Client: My target is a lysozyme from unclassified Lachnospiraceae: MDVQEISKPIVEKKDTSEQNPNAQKADYIRKQVSDNGVALVAKYEGCQLQAYRCPAGVWTIGYGHTQGVQPGQKLFSMEEARKLLKADLQKYADYVNEYVHNGTIQFALNQNQFDALTSFCYNCGKGNLKTLVAGRDAATVADKMLLYNKGGGKILAGLTRRREEEQKLFLS

My starting design is an 82-residue minibinder: GEEEEPEEELEEILEDLLDLIFPDYPDKEELKEETKRQLRQMNKDQKEFFFFRMIRHYENKGQLDEETMERFFSRIAPVIDQ

Computed backbone of the complex, before any changes:
């Protein structure tokens, strides 16, 4: 074992900066999903203004909102449903914020990129978001996003369209 | 001019999926009919997402394995692409 190669990492930029970039951690201002991100998700989600039971037996309303939904509950408008979706999306937006804050995402996000990644996370999950963004530049993220278009190993045309729209937003 | 029935085929797939996931559900025929009514009100992208979300949910709960997921999506994808 060569201690002198180890002493070089005493500068420690690699150990701490990649896991915890000072500028990103210290000054990162958390974003919220914008109406553009909400609209993208809403395009692909069905919306019901009256509470219904999903096949899992869970009371559901709006664009798939489940928390606190009561039998017979109604929303007054599509706008109210969209506000619930925006609130529900913030959990997934916070996963994007987490990955910026902890250095997993190594480039600055503009609002369009943030919204696109939030939509991706909502549909594909936190784990797939991490795989997509970790250690990659923005161009690679945009390109690789298109690969997440399968269910059960089968390419699904709707997922392909959804990923392409997310990529378009990301690059816009 | 368009007749049959991507919707009818998707409803058969839905019934098979519900039978697999809920073999002993009380009032299962009512669940099937209500879920089919919901499906009929969706456009094609919404139908695809509906199946994707449901299948992923039950795979995450361990009620569907990878082979079963692949089988169902192989039936769904061609119908949606109509």
């Amino acid at each position: 074992m060569d201690v002198q190669e180890i002493s070089k990492p005493i500068v420690e930029k690699k150990d701490t900066s990649e896991q915890n970039p000072n500028a990103q951690k210290a000054d990162y201002i958390r974003k919220q999903v914008s109406d553009n991100g909400v609209a993208l998700v809403a395009k692909y989600e069905g919306c019901q203004l009256q509470a219904y039971r999903c096949p899992a037996g869970v009371w559901t309303i709006g664009y798939g909102h489940t928390q606190g939904v009561q039998p017979g509950q109604k929303l007054f408008s599509m706008e109210e449903a969209r506000k619930l979706l925006k609130a529900d999306l913030q959990k997934y937006a916070d996963y994007v914020n987490e990955y910026v804050h902890n250095g997993t995402i190594q480039f600055a996000l503009n609002q369009n990129q943030f919204d696109a990644l939030t939509s991706f996370c909502y549909n594909c999950g936190k784990g797939n978001l991490k795989t997509l963004v970790a250690g990659r530049d923005a161009a690679t993220v945009a390109d690789k996003m298109l690969l997440y278009n399968k269910g059960g190993g089968k390419i699904l045309a709707g997922l392909t369209r959804r990923r392409e729209e997310e990529q378009k937003l990301f690059l816009s | 001019g368009e007749e049959e029935e991507p919707e009818e085929e998707l409803e058969e797939i839905l019934e098979d999926l519900l039978d697999l996931i809920f073999p002993d559900y009380p009032d299962k025929e009512e669940l099937k009919e209500e879920t089919k009514r919901q499906l009929r009100q969706m456009n094609k992208d919404q139908k695809e997402f509906f199946f994707f979300r449901m299948i992923r949910h039950y795979e995450n709960k361990g009620q569907l394995d990878e082979e079963t997921m692949e089988r169902f999506f192989s039936r769904i994808a061609p119908v949606i692409d109509q």

How does it sit?

Consultant: All structures and outcomes here are computed predictions, not measurements. The binder's third helix supplies most of the interface. Its Asp45 forms a salt bridge with target Arg161, its Glu48 hydrogen-bonds to the target backbone at Gly158 and Leu159, and its Phe52 lies against target Gly151 and Leu159. The second helix meets target Tyr52 and Pro55, while the fourth covers the target loop from Gly151 to Leu156.

Client: Does Glu48Asp with Ser74Gly make a better binder than the start?

Consultant: No, a poorer one is predicted, with no reliable placement. Binder Ser74 only grazed target Lys154, so I suspect aspartate is too short for Glu48's hydrogen bonds, though this trial cannot separate the mutations.

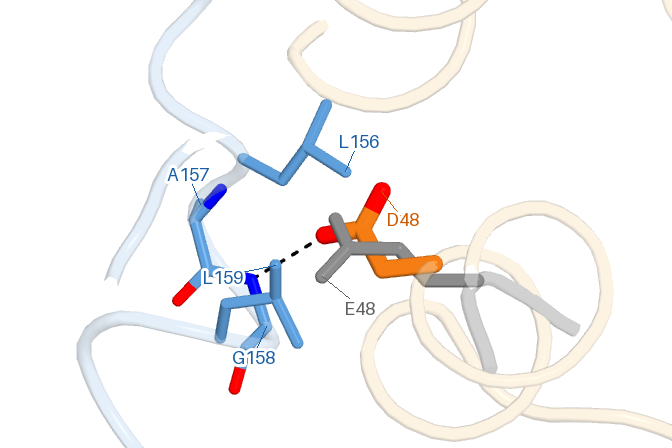
Glu48Asp near target Leu156 to Leu159, with the old side chain gray, the new one orange and target residues blue. In every panel, a dashed line is a polar contact in that particular model; the discussion ignores those that don't recur across predictions.

Client: Does Ser74Glu tend to improve or spoil binding?

Consultant: Neither, in the predictions. The serine's faint touch on target Lys154 goes, and glutamate finds no lasting partner.

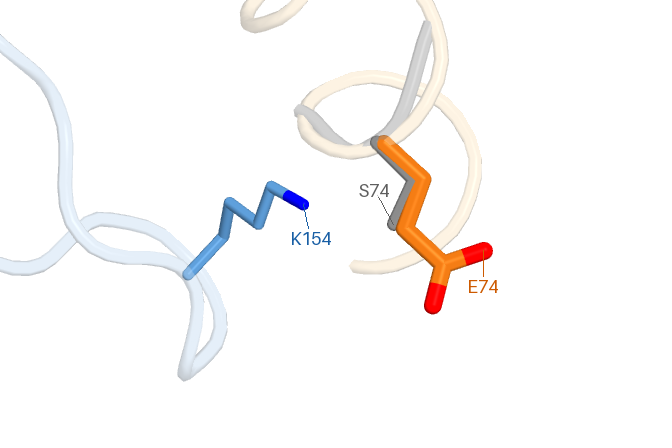
Ser74Glu beside target Lys154.

Client: Hypothetically, would Glu48Lys with Arg53Ile make binding worse or better?

Consultant: Far worse, as modelled, leaving no dependable pose. Binder Arg53 hardly met target Glu45, whereas Glu48 held the target backbone. Backbone NH groups suit a carboxylate, so lysine is a plausible but unproven culprit.

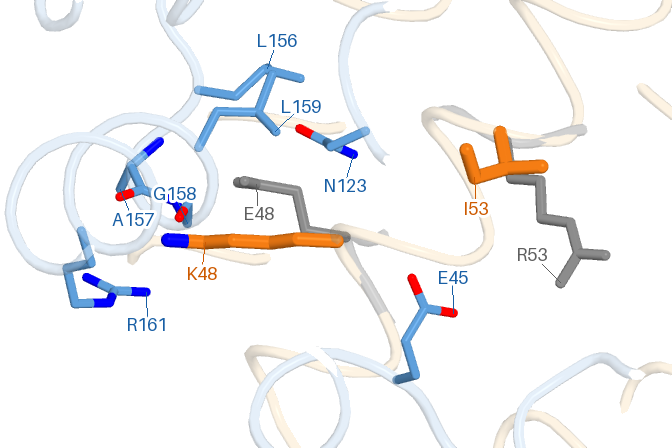
Arg53Ile and Glu48Lys laid onto the earlier design's pose, near target Glu45, Gly158 and Leu159.

Client: After Phe49Tyr, does it bind more or less avidly?

Consultant: Apparently neither; predicted binding looks unchanged. The ring still rests on target Glu45 and adds a hydrogen bond to it, which may only repay the cost of displacing water.

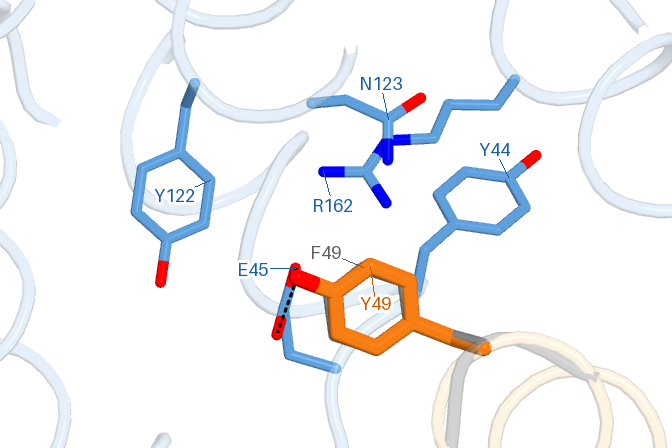
Phe49Tyr among target Tyr44, Glu45 and Asn123.

Client: My claim is that Phe73Glu beats the current lead. Agree or disagree?

Consultant: Disagree; it is predicted to bind far worse. Binder Phe73 covered target Gly151 and Leu156, and the variant has no convincing placement. A charge probably suits that nonpolar patch badly.

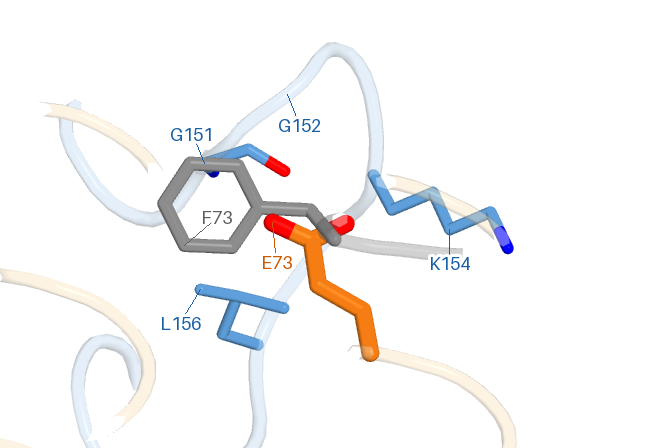
Phe73Glu beside target Gly151 and Leu156.

Client: Is the version with Asp45Ser and Phe52Leu a better binder?

Consultant: No, it is modelled as far poorer, its pose uncertain. Serine cannot keep the salt bridge to target Arg161, and leucine lacks the flat ring that met target Gly151 and Leu159. Either loss could be responsible.

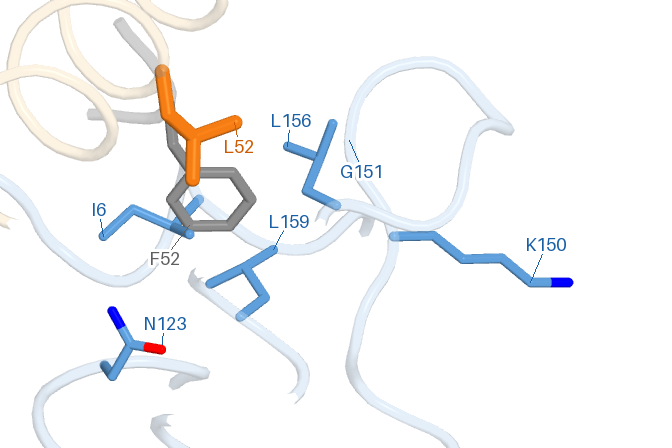
Phe52Leu near target Gly151 and Leu159.

Client: Does Thr35Asn improve binding or spoil it?

Consultant: It improves predicted binding and becomes the current lead. Threonine only brushed target Pro55; asparagine rests against it and hydrogen-bonds to the backbone of target Arg53. Its amide probably reaches where the shorter hydroxyl could not.

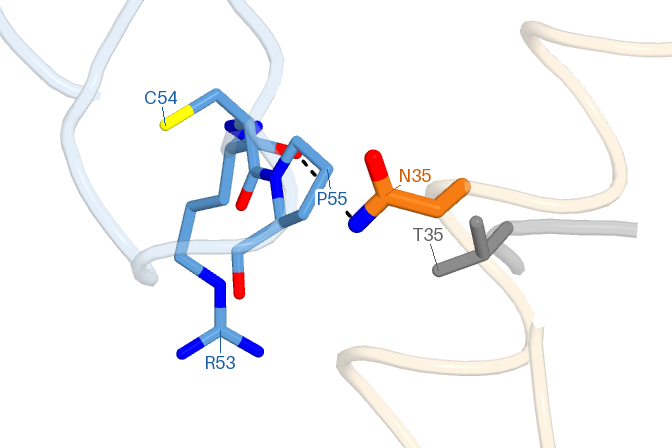
Thr35Asn beside target Arg53, Cys54 and Pro55.

Client: Would adding Phe52Ala and Met54Ile make it worse or better?

Consultant: Far worse, by prediction, with no trustworthy pose. Alanine removes the ring from target Gly151 and Leu159, while branched isoleucine replaces the flexible methionine on target Pro55. Their effects cannot be separated.

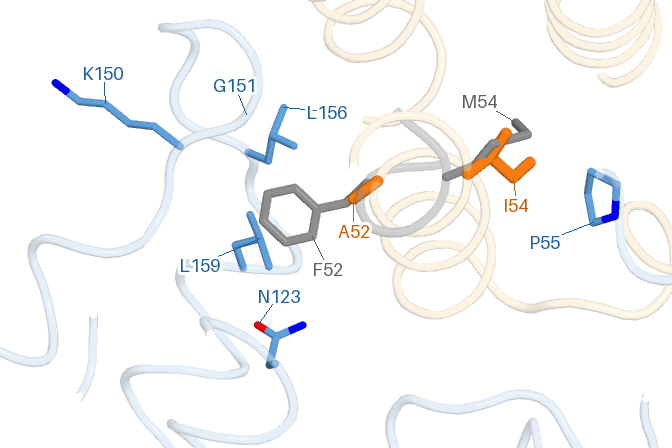
Phe52Ala and Met54Ile with target Pro55, Gly151 and Leu159.

Client: With Ala77Asn, is binding more or less avid?

Consultant: Far less avid, the predictions suggest. Alanine skims target Leu156, and asparagine skims both that and target Ile155. These contacts do not explain so large a drop.

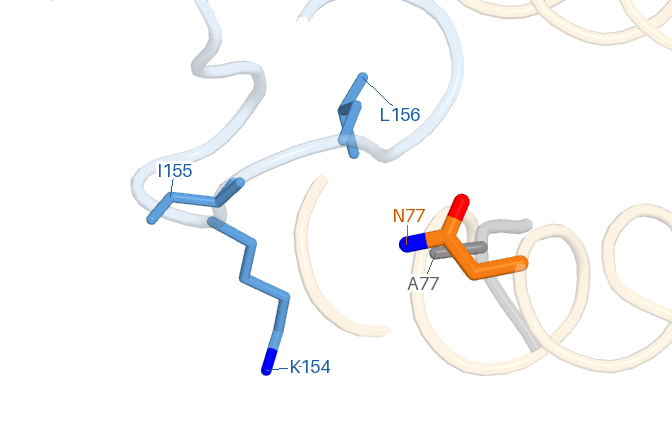
Ala77Asn near target Lys154, Ile155 and Leu156.

Client: Suppose I claim Glu48Gly with Arg56Leu beats the current lead. Do you agree?

Consultant: I disagree; computed binding is far worse. Binder Glu48 loses its backbone hydrogen bonds to target Gly158 and Leu159, and binder Arg56 its bond to the backbone of target Cys124. Neither replacement holds a contact, so both may contribute.

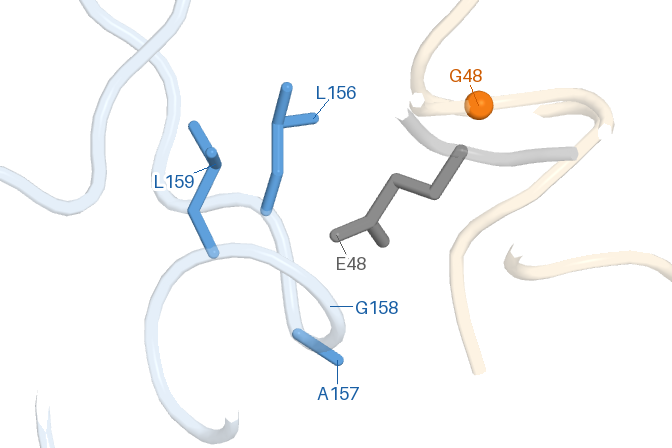
Glu48Gly beside target Leu156 to Leu159.

Client: Is Glu48Arg alone a better binder?

Consultant: No, a far poorer one is expected, with no settled pose. This isolates binder position 48. Its carboxylate probably caps exposed NH groups where a target helix begins, around Gly158 and Leu159, which positive arginine cannot do.

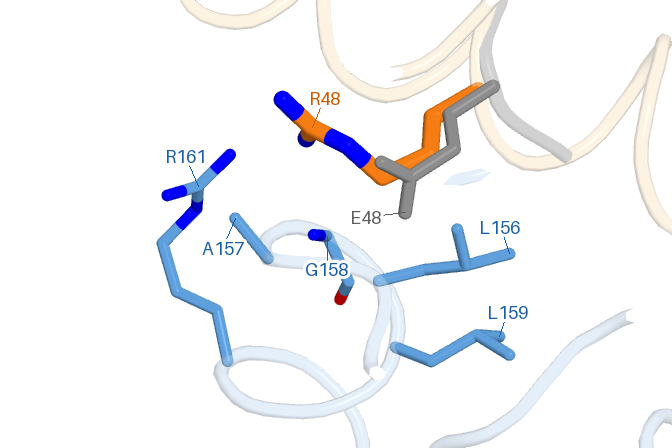
Glu48Arg laid onto the earlier design's pose, near target Gly158, Leu159 and Arg161.

Client: Does Gln46Lys tend to help or harm?

Consultant: It tends to harm modelled binding. Glutamine lay against target Tyr44 and Glu45; lysine meets target Gly46 instead. Binder Asp45 and Glu48 also lose some packing, suggesting that the mutation disturbs its neighbours.

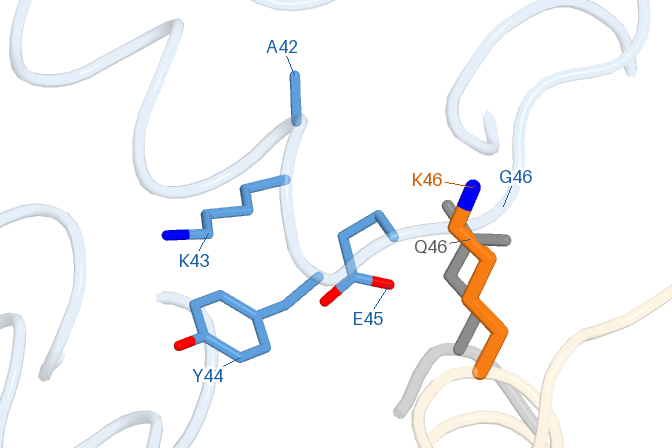
Gln46Lys near target Tyr44, Glu45 and Gly46.

Client: Would Asp45Ser by itself be worse or better?

Consultant: Far worse, as predicted without any accompanying mutation, and no reliable pose remains. Aspartate touched target Tyr44 and paired with target Arg161, so small, neutral serine presumably lacks the charge and reach needed.

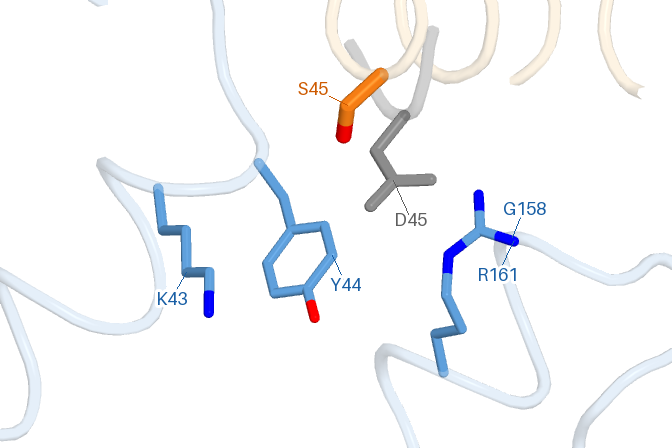
Asp45Ser beside target Tyr44 and Arg161.

Client: After Gln38Val and Met54Tyr, does it bind more or less avidly?

Consultant: Far more avidly in the predictions, so both join the current lead. Valine keeps glutamine's contacts with target Gln48 and Tyr52. Tyrosine spreads across target Cys54, Pro55 and Ala56, where methionine met only the proline, and binder Asn35 gains packing too. Aromatic rings stack well on proline, but either mutation could supply the gain.

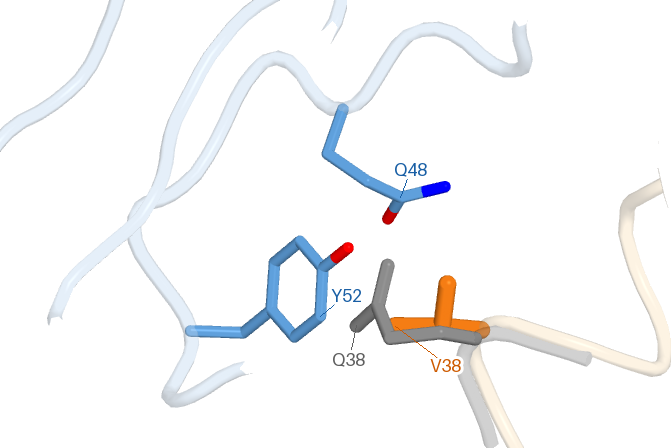
Gln38Val beside target Gln48 and Tyr52.

Client: I claim Phe49Ile binds better than the current lead. Agree or disagree?

Consultant: Agree, it is predicted to bind better, and it is carried forward. Phenylalanine lay against target Glu45, Asn123 and Arg162; isoleucine meets target Tyr44 and Leu159. Those less polar partners probably suit a hydrophobic side chain better.

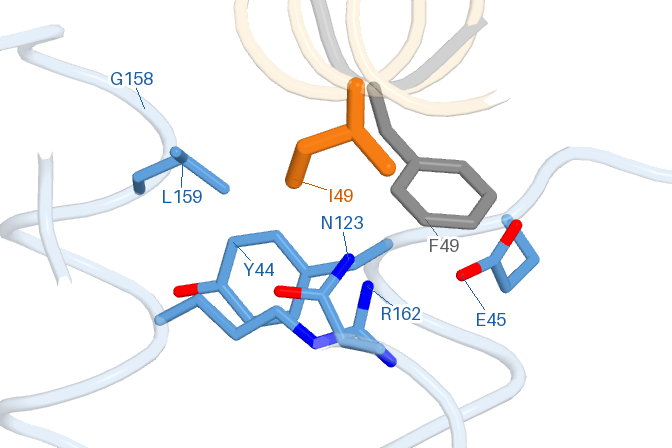
Phe49Ile among target Tyr44, Glu45, Asn123 and Leu159.

Client: Is the Phe52Met version a better binder?

Consultant: No, it is computed to be poorer. Methionine keeps contact with target Leu159 but loses target Gly151. A flat ring probably covers the exposed backbone of a glycine better than a flexible chain does.

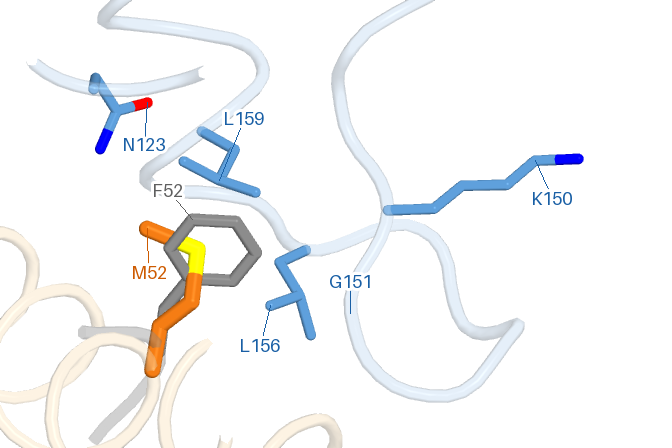
Phe52Met near target Gly151 and Leu159.

Client: Does Lys44Arg improve or spoil binding?

Consultant: It seems to do neither in the model. Lysine had no stable contact, and arginine sits near the likewise positive target Arg161 without evident cost. The current lead stays.

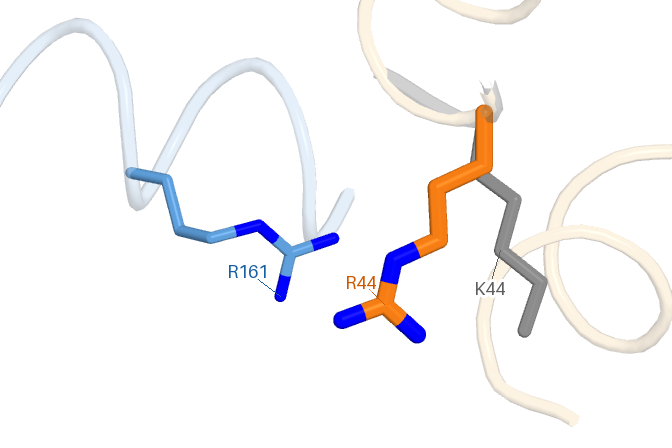
Lys44Arg near target Arg161.

Client: Hypothetically, would Glu30Asp with Glu34Gln be worse or better?

Consultant: Neither, by prediction. Binder position 30 has no steady partner either way. At binder position 34, glutamine preserves glutamate's hydrogen bond to the backbone of target Arg53, so the charge seems dispensable.

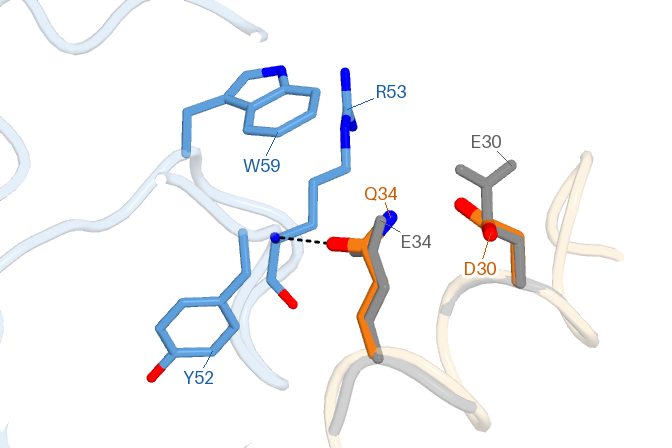
Glu34Gln and Glu30Asp with target Tyr52, Arg53 and Trp59.

Client: Which design is best overall?

Consultant: The one carrying Thr35Asn, Gln38Val, Phe49Ile and Met54Tyr. It is predicted to bind far better than the start, with a confidently modelled interface. Its sequence is: GEEEEPEEELEEILEDLLDLIFPDYPDKEELKEENKRVLRQMNKDQKEIFFFRYIRHYENKGQLDEETMERFFSRIAPVIDQ

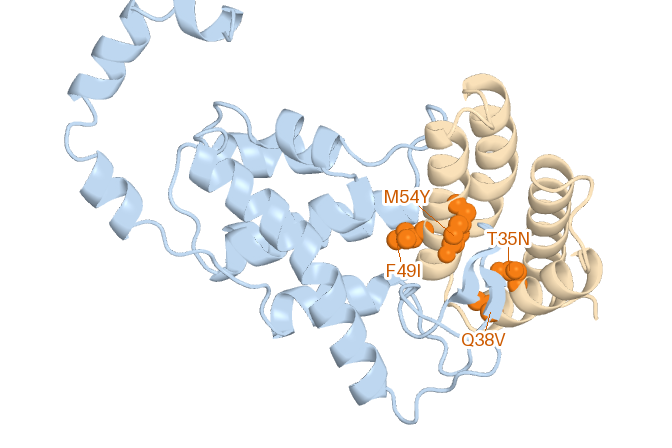
The whole final complex, target pale blue and binder pale orange, with side chains that differ from the start as orange spheres.

Client: What does this target want from a binder?

Consultant: The predictions favor two acidic anchors on the binder: Asp45 for target Arg161, and Glu48 for the target backbone from Ala157 to Leu159. Beside them, they favor the aromatic rings of binder Phe52 and Phe73 over the patch formed by target Gly151, Leu156 and Leu159, and a branched hydrophobic Ile49 against target Tyr44 and Leu159. Around target Tyr52 to Ala56, they favor the backbone-bonding amide of binder Asn35, plus Val38 and Tyr54, which are tested only together.

They argue against removing or reversing the anchors' charges, replacing the rings at binder positions 52 and 73, or putting lysine at 46 or asparagine at 77. An extra hydrogen bond alone, as with binder Tyr49, need not improve predicted binding.